The target is a ribbon-helix-helix domain-containing protein from Alphaproteobacteria. Its binding site is mostly helical, combining a long stretch near the C-terminus with a patch from earlier in the chain and a few loop residues.

Target sequence: MTGARPVKRSLTLRGHRTSVSLEDAFWQAFREIAEEKSMAINVLAAEIDAGRGVETGLATAIRLYVLAHYRDRMLQKE

The binder is a 70-residue minibinder, starting from this sequence: MPSKKDIRKVLELYGAIMKAISKKDYEKAKEALEKFIKENPKIARDFALFMLPFALLIQALLEEQRAANQ

Co-folded model of the target and the binder:
Amino acid sequence: MTGARPVKRSLTLRGHRTSVSLEDAFWQAFREIAEEKSMAINVLAAEIDAGRGVETGLATAIRLYVLAHYRDRMLQKE
Amino acid sequence: MPSKKDIRKVLELYGAIMKAISKKDYEKAKEALEKFIKENPKIARDFALFMLPFALLIQALLEEQRAANQ
Repeated sequence: MTGARPVKRSLTLRGHRTSVSLEDAFWQAFREIAEEKSMAINVLAAEIDAGRGVETGLATAIRLYVLAHYRDRMLQKE
Repeated sequence: MPSKKDIRKVLELYGAIMKAISKKDYEKAKEALEKFIKENPKIARDFALFMLPFALLIQALLEEQRAANQ
């Protein structure tokens, strides 16, 4: 089951190195979304980090962001 | 290929999963996904790119909850 386990991914947020553990399915989707928006992945991650609630870890915030993006695409097709 | 009826069912699943997650009831989110797949196997196959991320999100949240309870 390739891509099912979380893998540690390096990010730089506002000059600070950090990491998130994300499954390949979420990481690849996140990279694709950044490309669609013509944004560097670190910039998109920083925006998500800035907007997340204090109880929500960055990895979970990114997962939720990806799923919301997919939901929005479905709404556009409806 | 996807019909408006099928899309609506997946959007309803998304809503049910997010409602359960907002209440931190991750087992309920898991049950909702499992029930959907069992009752709608063709839709689940047609929307597999959503089903896998739903499952992975729910599993990650369950693991975080178990770790916090230890």

All structures and binding effects described here are model predictions, and experiments might show something different.

Binder helix 1 lies along the target from Leu64 to Glu78. Binder helix 3 covers part of the same surface and reaches across to target Ala4, Glu23 and Phe26. Each round makes one edit to the baseline, the best binder so far.

## Round 1: Arg8→Glu

Arg8, in binder helix 1, forms a salt bridge with target Glu78. Introduced into the binder, Arg8→Glu gives a lower predicted affinity. The variant cannot be placed reliably on the target, so its contacts are unknown. A plausible cause is repulsion, since the edit would put one negative charge beside another. The baseline keeps arginine.

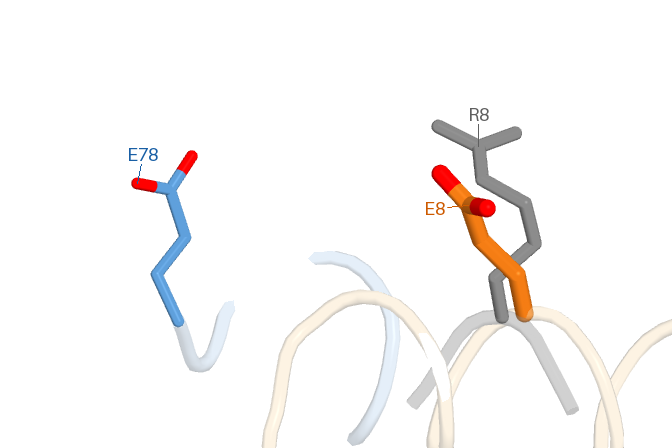
Arg8→Glu beside target Glu78, with the old side chain in gray, the new one in orange and the target in blue. Each close-up shows one of several predicted models, with close polar atoms joined by dashes; a bond that most other predictions lack is treated as absent in the text.

## Round 2: Met1→Ser

The binder's Met1 sits in a loop and has no lasting contact with the target. Compared with the baseline, the Met1→Ser variant is predicted to bind far better, and it becomes the new baseline. Serine makes no lasting contact either, although binder Leu57 now meets target Leu64. The contacts do not explain so large a gain.

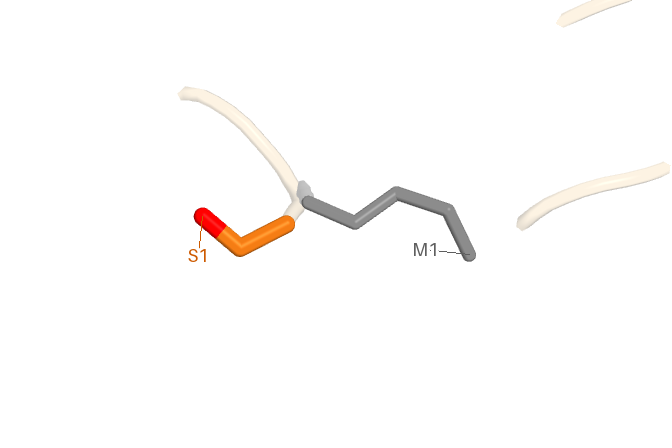
Met1→Ser on the binder, with no target residue near enough to draw.

## Round 3: Leu11→Lys

Leu11, in helix 1, rests against target Arg71, Met74 and Leu75. Carrying Leu11→Lys, the binder is severely impaired in predicted binding, and the edit is dropped. No dependable bound arrangement emerges. Lysine probably suffers from bringing a charge into a largely nonpolar patch, next to the already positive target Arg71.

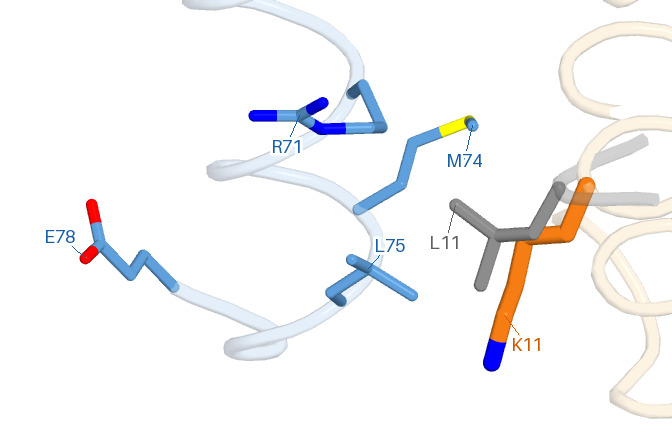
Leu11→Lys with target Arg71, Met74, Leu75 and Glu78.

## Round 4: Phe54→Leu

Phe54, in helix 3, touches target Leu67. For the Phe54→Leu variant, the computed strength of binding grows, and the edit is carried forward.

Leucine keeps the same partner, but other contacts shift. Binder Ile7, Phe50 and Leu52 gain target Glu78, Leu67 and Met1, respectively, while binder Met18 loses target Leu67. A side chain smaller than phenylalanine may let the surrounding surfaces settle together more comfortably.

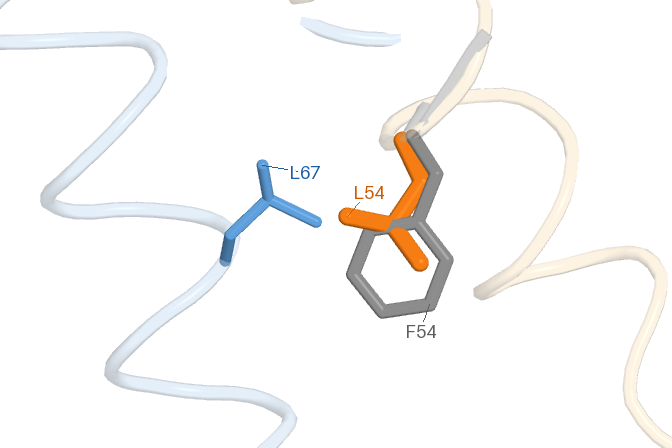
Phe54→Leu beside target Leu67.

## Round 5: Pro53→Leu

Pro53 lies within helix 3, against target Phe26. Pro53→Leu is predicted to improve binding and joins the baseline.

Leucine retains target Phe26 and adds Ala25, Leu67 and Tyr70, although a salt bridge between binder Lys24 and target Glu55 disappears. The gain plausibly comes from covering more of this hydrophobic patch. Replacing proline also restores a backbone NH for hydrogen bonding, which may steady the helix.

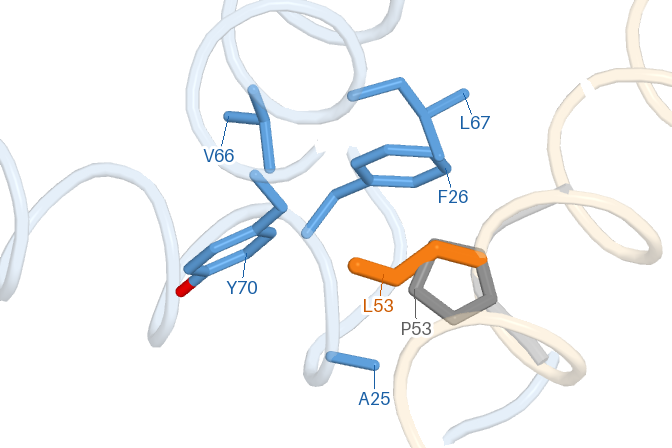
Pro53→Leu among target Ala25, Phe26, Val66, Leu67 and Tyr70.

## Round 6: Arg8→Lys

In the current baseline, binder Arg8 only grazes target Glu78. Introducing Arg8→Lys leaves the predicted affinity about the same, so arginine stays. Lysine finds no regular partner, and binder Ile7 and Leu11 both lose touch with target Glu78. Close contact with this end of the target appears to be dispensable.

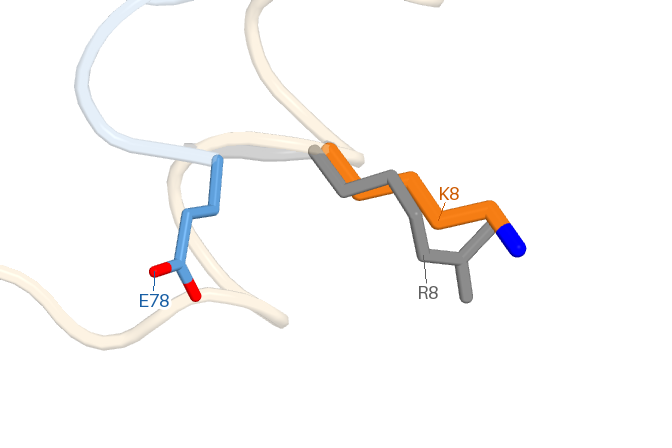
Arg8→Lys near target Glu78.

## Round 7: Leu57→Val

Leu57, in helix 3, nestles among target Phe26, Arg63, Leu64 and Leu67. Set against the baseline, the Leu57→Val variant has roughly equivalent modelled binding and is not adopted. The shorter valine keeps all but target Leu64, while binder Leu53 loses target Leu67. The remaining nonpolar packing seems sufficient.

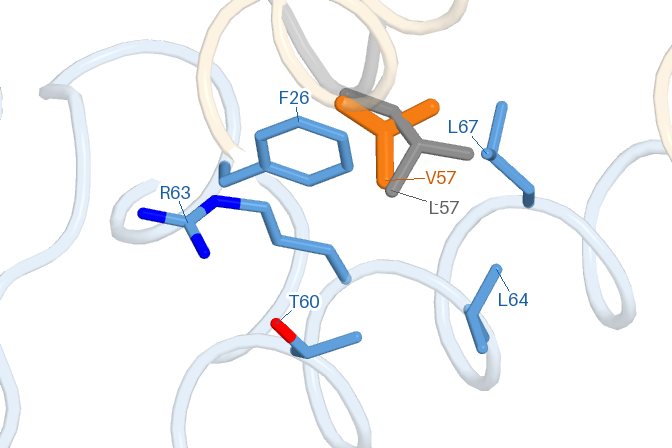
Leu57→Val with target Phe26, Thr60, Arg63, Leu64 and Leu67.

## Round 8: Phe50→Ala

The ring of Phe50, in helix 3, lies against target Leu67, Tyr70 and Met74. With Phe50→Ala, the binder is essentially unchanged in predicted binding, and the baseline stands. Alanine holds none of these contacts. Other binder residues also cover these three target residues, which may be why a seemingly well-placed ring can be spared.

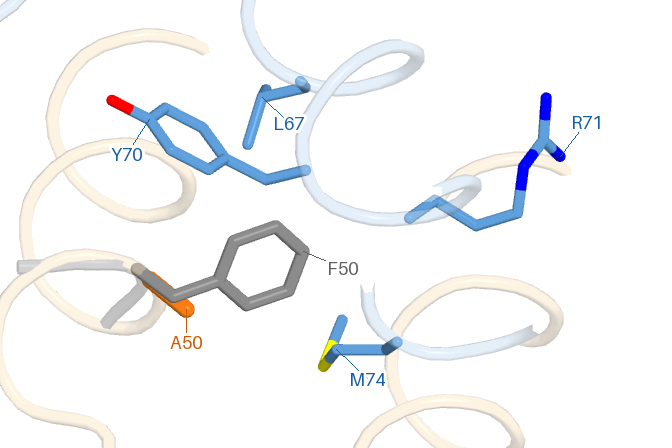
Phe50→Ala with target Leu67, Tyr70, Arg71 and Met74.

## Round 9: Leu11→Val

Binder Leu11 now touches target Glu78 as well as Arg71, Met74 and Leu75. For the Leu11→Val variant, the expected strength of binding persists, and leucine is retained. Valine reaches only target Arg71 and Leu75, and binder Ile7 loses target Lys77 and Glu78. Taken with the lysine result, this suggests that nonpolar character matters more here than exact size.

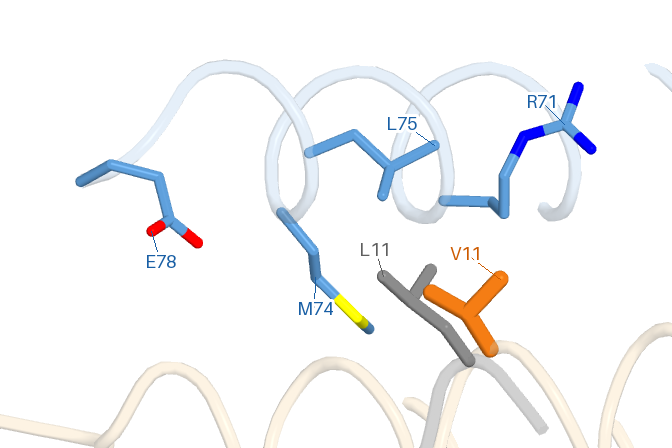
Leu11→Val with target Arg71, Met74, Leu75 and Glu78.

## Round 10: Arg8→His

This edit puts a shorter, mostly neutral side chain where binder Arg8 brushes target Glu78. Arg8→His is predicted to make little difference to binding and is set aside. Histidine forms a hydrogen bond with target Glu78, while binder Ile7 and Leu11 lose that residue. Position 8 seems to accept positive or neutral polar groups, with only the acidic replacement doing harm.

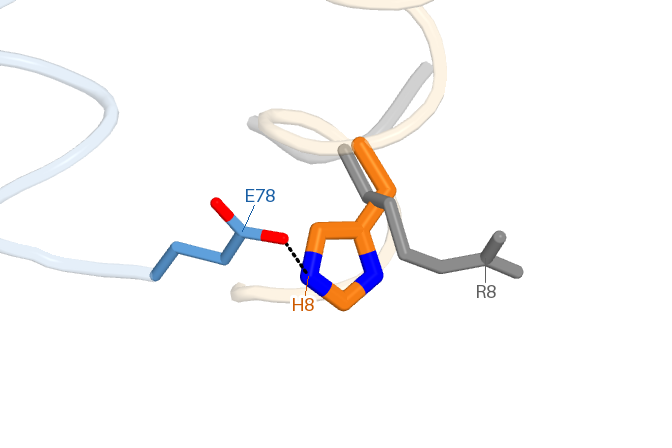
Arg8→His beside target Glu78.

## Round 11: Lys4→Gly

Lys4, near the start of helix 1, leans on target Glu78. Placed in the binder, Lys4→Gly gives a computed affinity that is largely conserved, and the baseline is unaltered. Glycine has no side chain to maintain the contact, and binder Leu11 also parts from target Glu78. Packing at this edge again appears to contribute little.

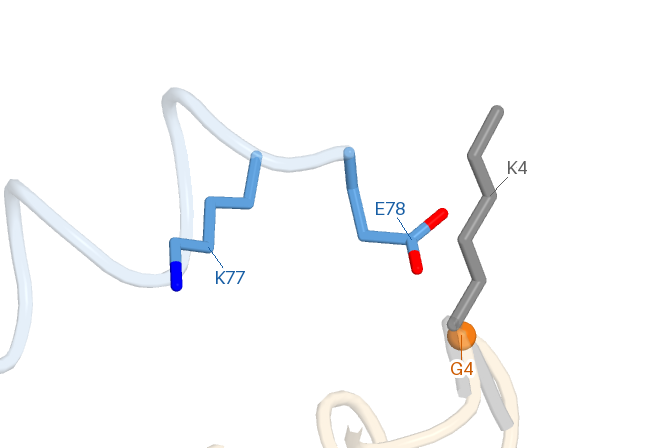
Lys4→Gly near target Lys77 and Glu78.

## Round 12: Ala60→Ser

Binder Ala60, in helix 3, sits against target Arg63. The Ala60→Ser variant is predicted to bind about as well as the baseline, so alanine remains. Serine makes only glancing contact with target Glu23 and Arg63. Its small hydroxyl is probably tolerated beside these charged residues without finding a firm partner.

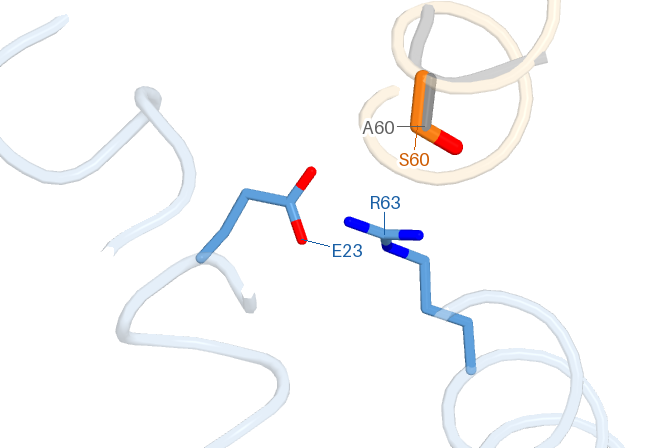
Ala60→Ser with target Glu23 and Arg63.

## Round 13: Phe50→Tyr

This edit adds a hydroxyl to binder Phe50, whose ring meets target Leu67, Tyr70 and Met74. Carrying Phe50→Tyr, the binder is about level with the baseline in modelled binding, and the edit is not kept. Tyrosine preserves these contacts and adds a hydrogen bond to the backbone of target Leu67. That bond may merely repay the cost of taking the hydroxyl out of water.

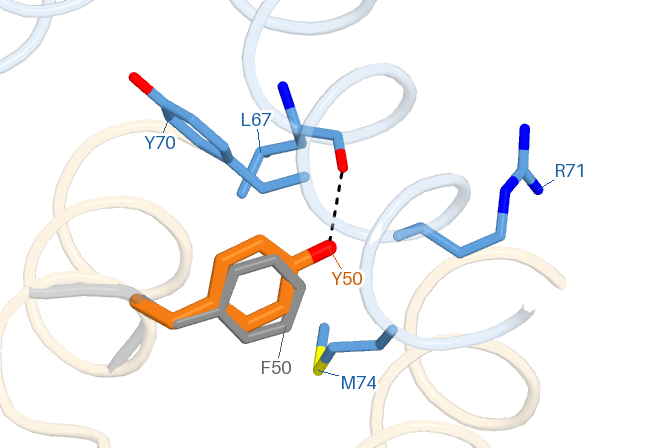
Phe50→Tyr with target Leu67, Tyr70, Arg71 and Met74.

## Round 14: Leu53→Tyr

Binder Leu53 spans target Ala25, Phe26, Leu67 and Tyr70. For the Leu53→Tyr variant, predicted binding strength holds roughly steady, and leucine stays. Tyrosine keeps those partners and extends to target Ala29 and Val66. The patch apparently has room for a ring, but leucine may already capture most of the benefit of replacing proline.

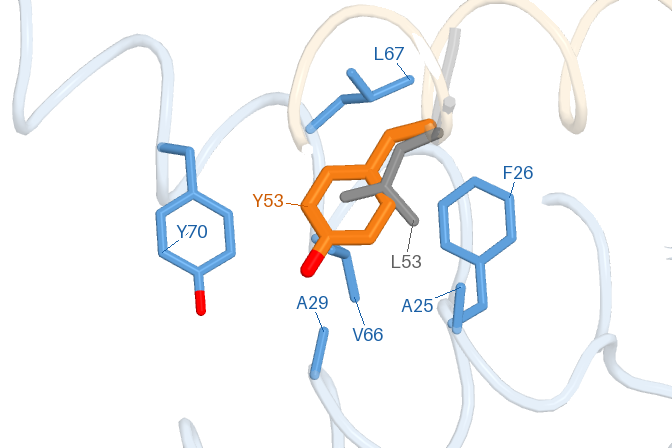
Leu53→Tyr among target Ala25, Phe26, Ala29, Val66, Leu67 and Tyr70.

## Round 15: Leu52→Trp

Leu52, in helix 3, touches the target's Met1. Leu52→Trp is expected to have little effect on binding and is not carried forward. Tryptophan meets target Ala4 instead. Trading one contact on the target's N-terminal loop for another probably offers little, even with a much larger side chain.

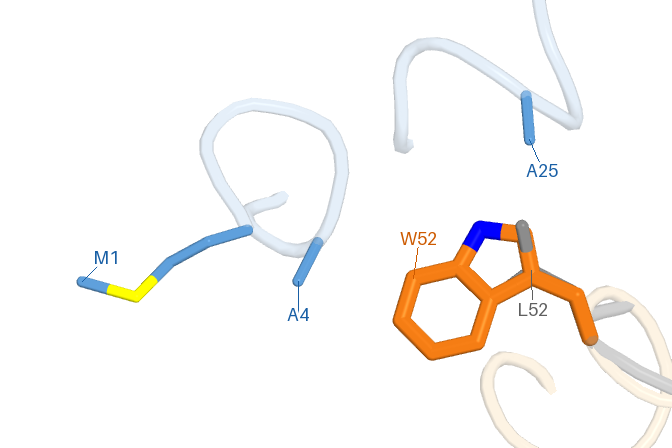
Leu52→Trp near target Met1, Ala4 and Ala25.

## Round 16: Leu56→His

Leu56, in helix 3, contacts target Ala4, Glu23 and Phe26. Once introduced, Leu56→His gives much the same predicted affinity, leaving the baseline in place. Histidine touches the same three residues. This part of the target mixes polar and nonpolar groups, which may explain why either side chain serves.

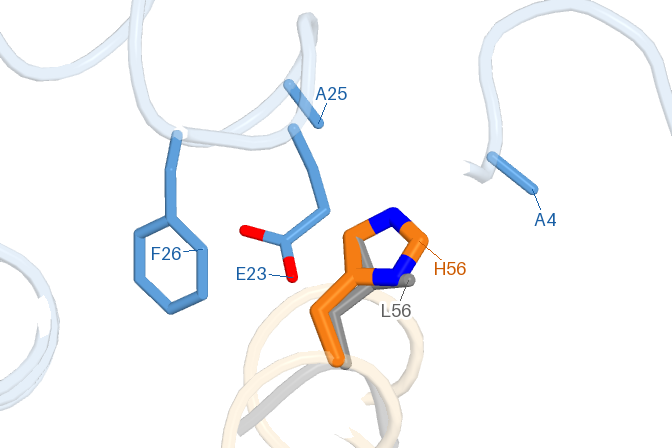
Leu56→His with target Ala4, Glu23, Ala25 and Phe26.

## Round 17: Leu54→His

Binder Leu54 rests on target Leu67. Measured by its computed binding, the Leu54→His variant is comparable to the baseline, which keeps leucine. Histidine maintains the contact, and binder Tyr14 gains a hydrogen bond to target Arg71. Meanwhile, binder Leu57 loses target Leu64 and binder Ala60 loses target Arg63. Both histidine and leucine are smaller than phenylalanine, so size may count for more than polarity here.

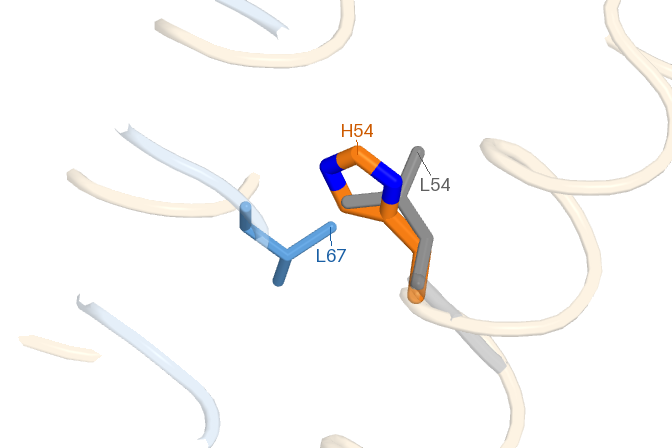
Leu54→His beside target Leu67.

## Round 18: Glu12→Lys

Glu12, in helix 1, has no consistent partner on the target. With Glu12→Lys, the binder is practically unchanged in predicted binding, so glutamate remains. Lysine does not engage the target either. Unlike the charge reversal at position 8, this one probably falls too far from a target charge to matter.

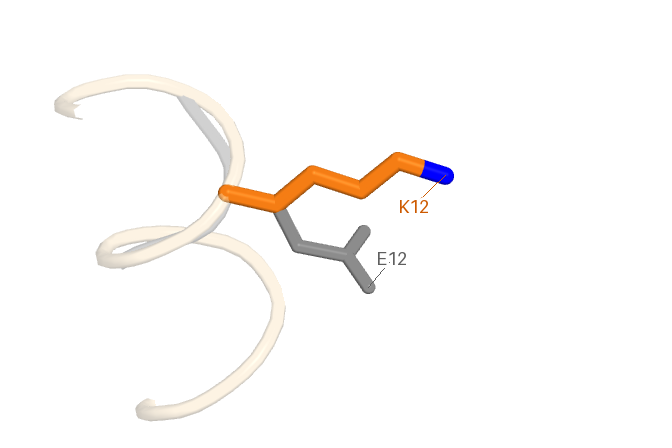
Glu12→Lys, with no target residue close enough to show.

## Round 19: Leu57→Ile

This edit changes the branching of binder Leu57, which contacts target Phe26, Arg63, Leu64 and Leu67. For the Leu57→Ile variant, modelled binding strength stays about the same, and the baseline is retained.

Isoleucine keeps the same partners. Binder Arg8 regains its salt bridge with target Glu78, while binder Leu53 and Ala60 lose target Leu67 and Arg63, respectively. As with valine, the exact shape of the aliphatic side chain seems unimportant.

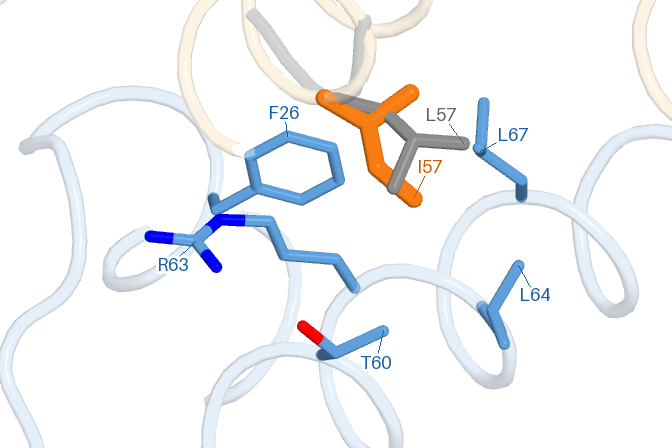
Leu57→Ile with target Phe26, Thr60, Arg63, Leu64 and Leu67.

## What this target wants from a binder

The best design overall is the baseline reached in round 5. It carries Met1→Ser, Phe54→Leu and Pro53→Leu, and is predicted to bind far better than the start, with a confidently modelled interface.

Final sequence: SPSKKDIRKVLELYGAIMKAISKKDYEKAKEALEKFIKENPKIARDFALFMLLLALLIQALLEEQRAANQ

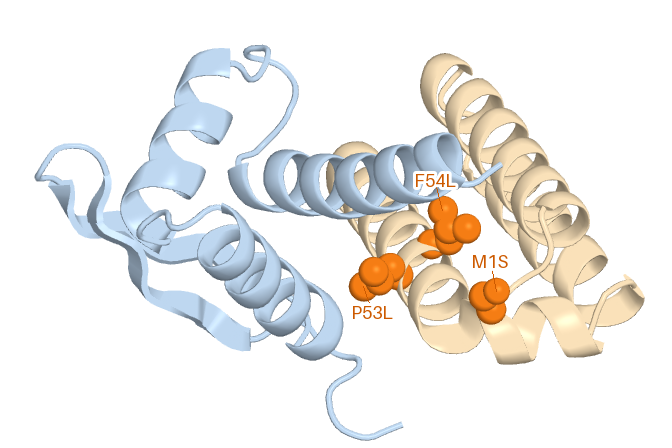
The final complex, with the target in pale blue, the binder in pale orange and the side chains that differ from the start as orange spheres.

The predictions favor a largely hydrophobic face built from two binder helices. On helix 1, position 11 calls for a nonpolar side chain, such as leucine or valine, against target Arg71 and Leu75. Binder Ile7, Val10, Tyr14 and Met18, with Phe47 from helix 3, extend this face, though their individual importance is untested.

On helix 3, the predictions favor leucine or tyrosine at position 53, reaching target Phe26, Leu67 and Tyr70. Position 54 suits a medium-sized residue against target Leu67, and position 57 accepts leucine, isoleucine or valine. Binder positions 4, 12, 50, 52, 56 and 60 tolerate the replacements tried, and an extra contact or hydrogen bond does not by itself improve predicted binding. Serine is favored over methionine at binder position 1, for reasons the contacts leave unclear.

The choices to avoid in the binder, according to these predictions, are lysine at position 11 above all, then glutamate at 8 beside target Glu78, proline at 53 and phenylalanine at 54.